The starting design was a 92-residue minibinder directed at a DUF6597 domain-containing protein from Actinomycetota.

Target sequence: MEFRFVSRRPEGLERFVESIWFARGRIDYPDERIAPTGSTVAVVVLGDPIRETPADGAGEPLVTGTGFLLGPHDRPVVNEPLGETHCVGIVTTPVGCEAVFGIRPATIRGRVVDLLTAWPAATPLRRRLLHLDAPAPAPTPCSTPSPRP

Starting design: MIYEVILRRDSIRGNRVPVRVNDDPPVYYVFSNPVDLAADGKRPGRIVLRSFLLENGMPADRADNLEVESLDVEDDPAAGISTATVRIRLRQ

A model of the two together, with the target as the first chain:
Amino acid sequence: MEFRFVSRRPEGLERFVESIWFARGRIDYPDERIAPTGSTVAVVVLGDPIRETPADGAGEPLVTGTGFLLGPHDRPVVNEPLGETHCVGIVTTPVGCEAVFGIRPATIRGRVVDLLTAWPAATPLRRRLLHLDAPAPAPTPCSTPSPRP
Amino acid sequence: MIYEVILRRDSIRGNRVPVRVNDDPPVYYVFSNPVDLAADGKRPGRIVLRSFLLENGMPADRADNLEVESLDVEDDPAAGISTATVRIRLRQ
């Protein structure tokens, strides 16, 4: 299956959520750079694990099979899939980072942290996402990922 | 001095874009928000261009002085490919 990426802007939530995306496939090169943004990105890992390395030793690499939270960064972060990519991502504004995750963006600037530790609500969200059929676009981009605590 | 940054976007890879600086080997980038990709009629922002230069070995103080001289986009809709060439000047 070729690599697939789908992204949507949730209507009515633009103040908080810039986009929700889905990615699945296998890259044919060893790693890639996550381009710098002023946004916070939560990634729910549904496939094989991923190694995330902050820039210039800003922290230790994180290997995760469940997810990571990437703070605002001005240097590229290295994304190294350890197998097939299968992820859902949530890109938030600074206000959205606090509203959705309960985290001030400044406290995670330049950092990569474990998602389930930083945002426990991702546990039931990930469980639900694992039950959805592939390769169809994930139903959750339009259904608001989870209002639950 | 002029640096040439080439982004080659194809419809199959979507937001994963190989980026070349001059004749250096390409570095693959993931854009969290696809609307910021140059091939969609938007030029990459200054922070993104700076990261391309840093990943190709440019010192940070040099990369901070970048200025965009030109942007050329060539589309091949039949092949599903869009190529953006950004020419960058460094002050000093």

Every structure and every effect on binding described here was predicted by computation, not measured.

The binder's third strand paired with a target strand, with binder Y28 and V30 making backbone hydrogen bonds to target R33 and A35. On one side, binder N15 rested on target F5, while binder R16 packed against target F3 and formed a salt bridge with target E32. On the other, the binder's first helix laid I47, S51, L54 and E55 over target P36, R75 and P76. Substitutions below always refer to the binder, and each variant was compared with the parent sequence, meaning the best design up to that point.

## Variant 1

N15A/Y29R/E55N sharply reduced predicted binding, leaving no reliable pose. In the parent sequence, binder N15 had touched target F5, binder Y29 had covered target R33, A35 and P76, and binder E55 had formed a salt bridge with target R33. Adding a positive charge near that arginine while removing a negative one may have been unfavorable, but the three effects could not be separated.

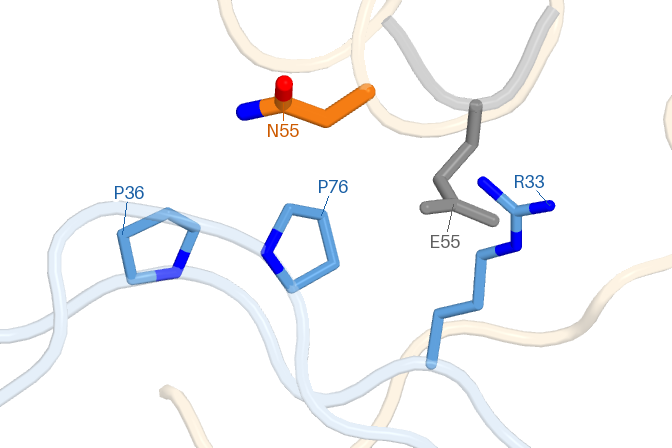
E55N is shown near target R33, P36 and P76, with the old side chain gray, the new one orange and target residues blue. Each close-up shows one of several predicted models, with close polar atoms joined by dashes; the description keeps to bonds found in a majority of the models.

## Variant 2

I47F/S51I/E55Q underperformed in silico. All three helix positions lost steady contact: binder I47 had packed on target P36, binder S51 on target P36 and P76, and binder E55 on target R33 and P76. Binder L54 now reached both prolines, suggesting that the bulkier side chains had shifted the helix.

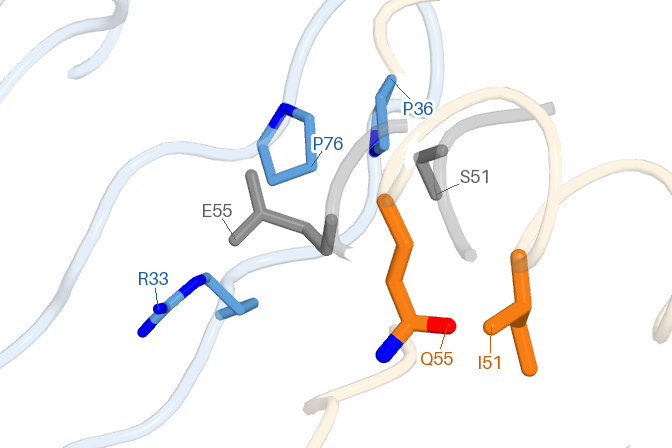
E55Q and S51I are shown with target R33, P36 and P76.

## Variant 3

With N15W/P34L, predicted affinity fell steeply. Both positions lay in binder loops, N15 against target F5 and P34 against target S7, and the variant could not be placed with confidence. Tryptophan demands much more room than asparagine, and replacing proline frees the backbone, so either could have disturbed the fit.

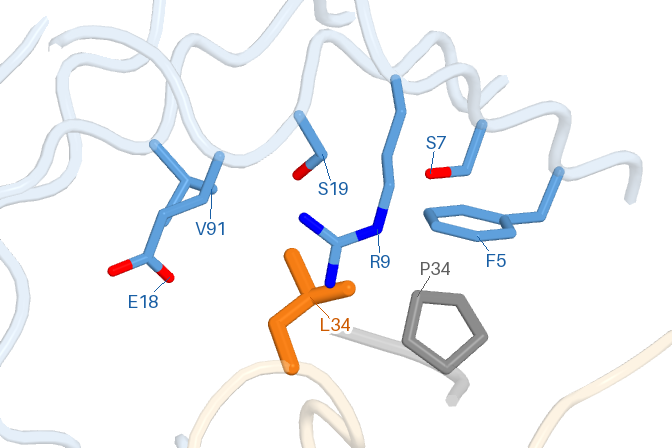
P34L is shown with target F5, S7, R9, E18, S19 and V91, with the variant laid onto the earlier design's pose.

## Variant 4

N15F/S32V/S51L was expected to be a much weaker binder. Binder loop residue S32 had only grazed target S19, W21, I34, V41 and V91, while binder N15 and S51 had rested on target F5 and the two prolines, respectively. Although these surfaces were largely nonpolar, three larger hydrophobic side chains gave no dependable pose, perhaps for lack of space.

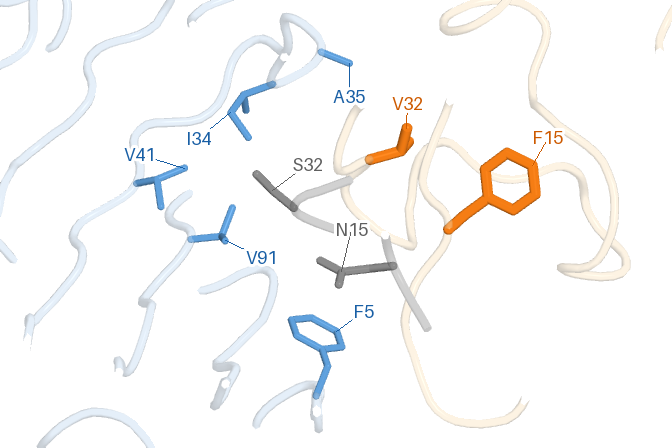
N15F and S32V are shown with target F5, I34, A35, V41 and V91.

## Variant 5

F31Y/R50Q/L54I left predicted binding essentially unchanged, and the parent sequence was kept. Binder I54 packed on target R75 as leucine had. Binder Q50 removed a positive charge close to that arginine but made no steady contact, and binder Y31 lost phenylalanine's contact with target A35. Elsewhere, binder Y29 also left target A35, while binder V30 gained target I34 and binder N33 reached target S39 and V91. Gains and losses may have balanced.

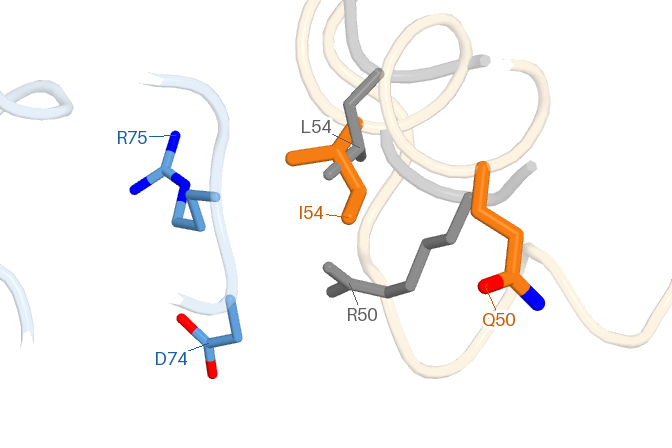
L54I and R50Q are shown with target D74 and R75.

## Variant 6

Predicted binding was greatly reduced by I12F/R16P, and no convincing complex emerged. Binder I12, in a loop, had merely brushed target F3, whereas binder R16, in the second strand, had packed on it and paired with target E32. Proline cannot form that salt bridge and lacks the backbone NH used in strand pairing, making it a plausible but unproven culprit.

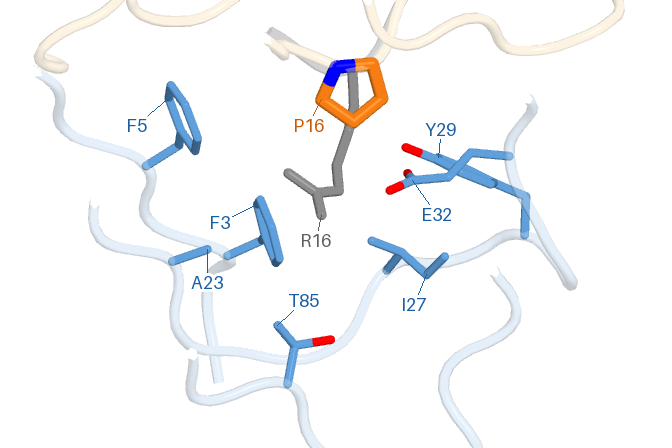
R16P is shown with target F3, F5, A23, I27, Y29, E32 and T85.

## Variant 7

Y29S/L54W underperformed badly in silico. Serine was too short to replace the ring of binder Y29 across target R33, A35 and P76, and tryptophan added bulk where binder L54 had met target R75. With no trustworthy pose to inspect, lost packing and crowding both remained possible explanations.

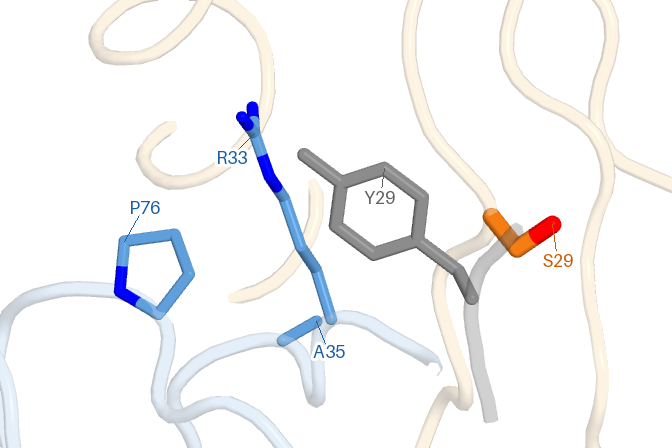
Y29S is shown with target R33, A35 and P76.

## Variant 8

For V27W/E55D, predicted affinity decreased markedly and the pose became uncertain. Binder V27, on the pairing strand, and binder E55, on the helix, had both packed against target R33. Aspartate kept the negative charge with a shorter reach, while tryptophan may have crowded the arginine from the strand side.

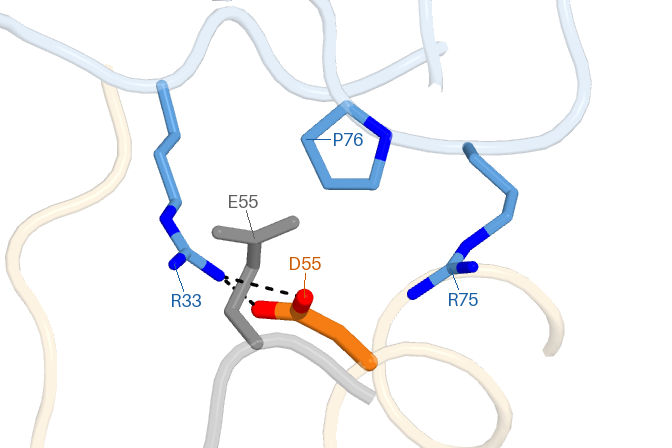
E55D is shown with target R33, R75 and P76.

## Variant 9

I47L/E55P performed about as well as the parent sequence in silico and was not adopted. Binder L47 preserved the packing on target P36. Binder P55 only skimmed target R33, giving up the salt bridge and the contact with target P76, while binder R50 gained a hydrogen bond to the backbone of target D74. The salt bridge therefore seemed dispensable here, which cautions against blaming its loss alone for earlier results.

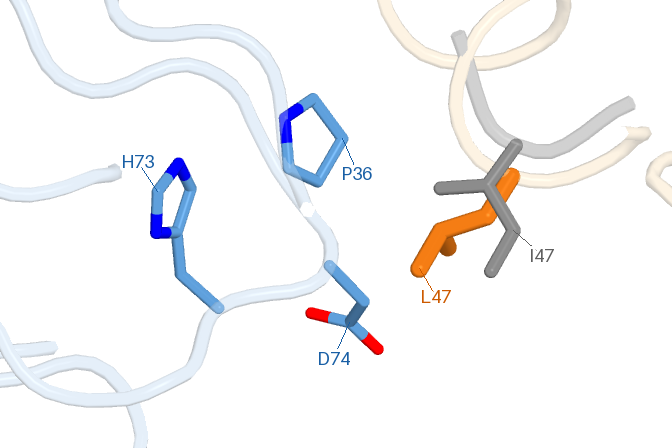
I47L is shown with target P36, H73 and D74.

## Variant 10

R13Q/Y29Q/S51G was expected to bind far more weakly, and it had no well-defined pose. Binder loop residue R13 had lightly touched target D28. The other substitutions removed the ring of binder Y29 from target R33, A35 and P76 and put helix-destabilizing glycine where binder S51 had met the prolines. Every replacement of binder Y29 had now accompanied a large decline, though never in isolation.

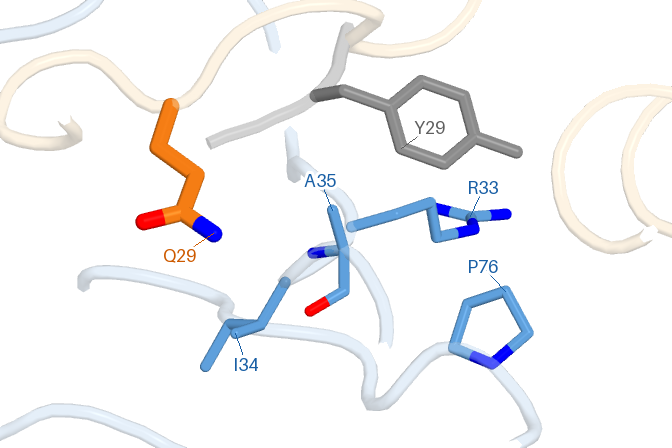
Y29Q is shown with target R33, I34, A35 and P76, with the variant laid onto the earlier design's pose.

## Variant 11

V27T/A60P/R87I greatly improved predicted binding and became the parent sequence. Binder T27 touched target R33 more lightly than valine had. Binder P60, in the second helix, just reached target R75, where alanine had made no steady contact, and binder position 87, in the fifth strand, had no steady contact before or after.

Elsewhere, binder R50 exchanged its unfavorable proximity to target R75 for a hydrogen bond to the backbone of target D74. Packing was lost between binder P34 and target S7 and between binder S51 and target P36. These contacts did not explain so large a gain, especially as the same hydrogen bond had appeared in variant 9. An effect on the binder's own fold was possible.

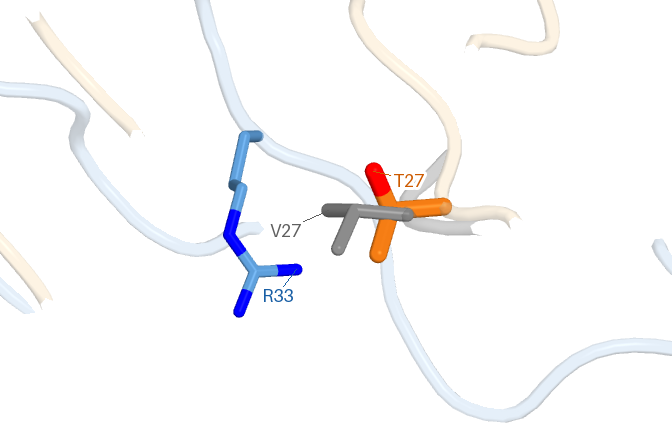
V27T is shown with target R33.

## Variant 12

I12Y/N33F caused a large drop in predicted affinity, with no credible pose remaining. Binder I12 had made only glancing contact with target F3, but binder loop residue N33 had hydrogen-bonded to target E18 and S19. Phenylalanine could not supply those bonds, although the added ring at binder position 12 may also have contributed.

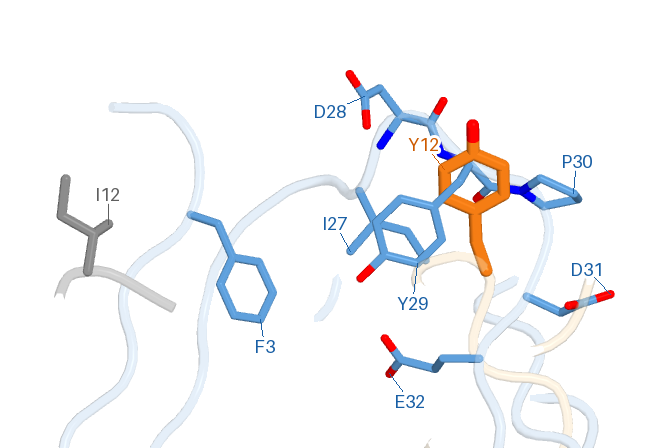
I12Y is shown with target F3, I27, D28, Y29, P30, D31 and E32, with the variant laid onto the earlier design's pose.

## Variant 13

Y28S/N56R outperformed the parent sequence in silico and replaced it. Like the tyrosine, binder S28 packed on target Y29 and E32 and kept the backbone hydrogen bond with target R33, but it also hydrogen-bonded to target E32. A short hydroxyl side chain plausibly suited this acidic neighbor. Binder position 56, in the first helix, made no steady contact as either residue, though an indirect contribution could not be excluded.

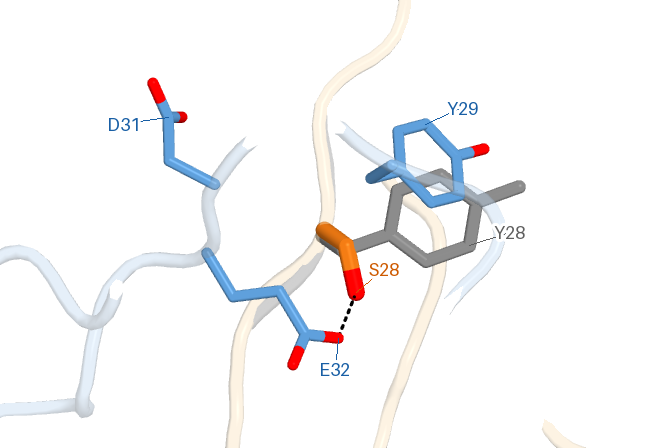
Y28S is shown with target Y29, D31 and E32.

## Variant 14

Predicted binding was strongly reduced with S32M/P34S. Binder S32 had packed on target V91, whereas methionine reached target W21, I34 and V41. Binder S34 lost proline's faint contact with target S7. Binder Y29, I47 and S51 gained packing on the target's prolines, but binder R50 lost its hydrogen bond to target D74. The extra nonpolar contact may have come at the cost of a displaced or more flexible loop.

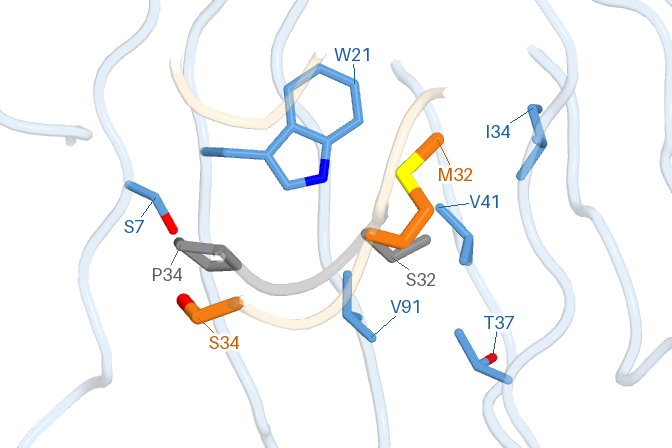
S32M and P34S are shown with target S7, W21, I34, T37, V41 and V91.

## Variant 15

I12N/P18D/V30Q was expected to be a far weaker binder. Binder N12 still grazed target F3, while binder D18, in the second strand, lost proline's light contact with target Y29. Binder Q30 retained valine's backbone bonds and packing on target E32 and I34, but placed a polar amide against the isoleucine, probably a poorer match. Binder S28 also lost its hydrogen bond to target E32 and binder E55 its packing on target R33, while binder I47 gained target P36.

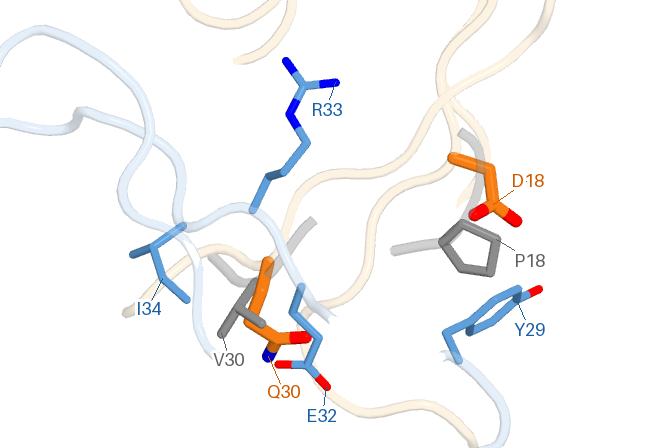
V30Q and P18D are shown with target Y29, E32, R33 and I34.

## Variant 16

I12V/V30F underperformed by a wide margin in silico. Binder V12 lost the slight contact with target F3. Binder F30 kept the backbone bonds and the packing on target E32, but met target F5 and W21 instead of I34. Together with variant 15, this suggested a preference for compact valine, although binder I12 had changed both times.

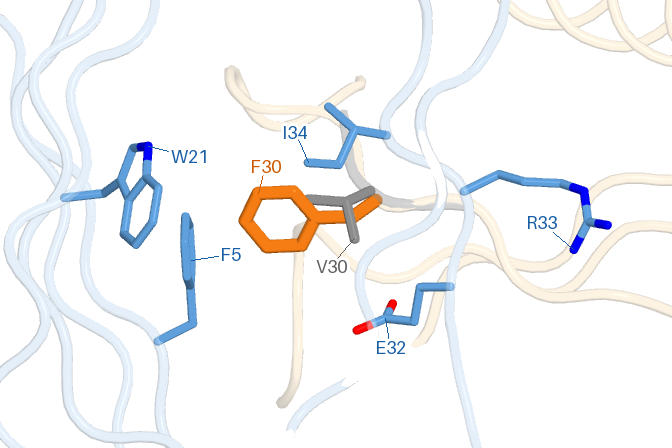
V30F is shown with target F5, W21, E32, R33 and I34.

## What the predictions favored

The best design was variant 13, carrying V27T/Y28S/N56R/A60P/R87I. Its interface was modelled confidently, and it was expected to be a much stronger binder than the starting design.

Final design: MIYEVILRRDSIRGNRVPVRVNDDPPTSYVFSNPVDLAADGKRPGRIVLRSFLLERGMPPDRADNLEVESLDVEDDPAAGISTATVIIRLRQ

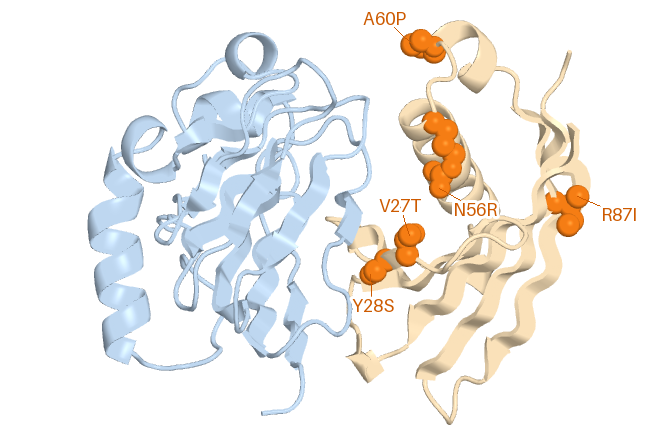
The whole final complex is shown, with the target pale blue, the binder pale orange and side chains that differ from the start as orange spheres.

The predictions favored a binder strand paired with target R33 and A35. Along it, the preferred side chains were a small hydroxyl at binder 28 for target E32, an aromatic ring at binder 29 over target R33 and A35, and compact valine at binder 30 against target I34. The adjoining binder loop did best with small S32 on target V91 and polar N33 bonding to target E18 and S19.

On one flank, the favored design kept binder N15 on target F5 and set binder R13 and R16 against acidic target D28 and E32. On the other, binder R50 paired with target D74, small binder S51 met target P76, and a medium aliphatic residue at binder 54 lay on target R75. Binder E55 bridged to target R33 but appeared replaceable.

The predictions generally disfavored added bulk at binder 15, 27, 30, 32, 33 and 51, tryptophan at 54, and replacement of binder I12, R16, Y29 or P34. Because every variant combined substitutions, these preferences remained inferences, but the modelled interface consistently offered little reward for larger hydrophobic side chains.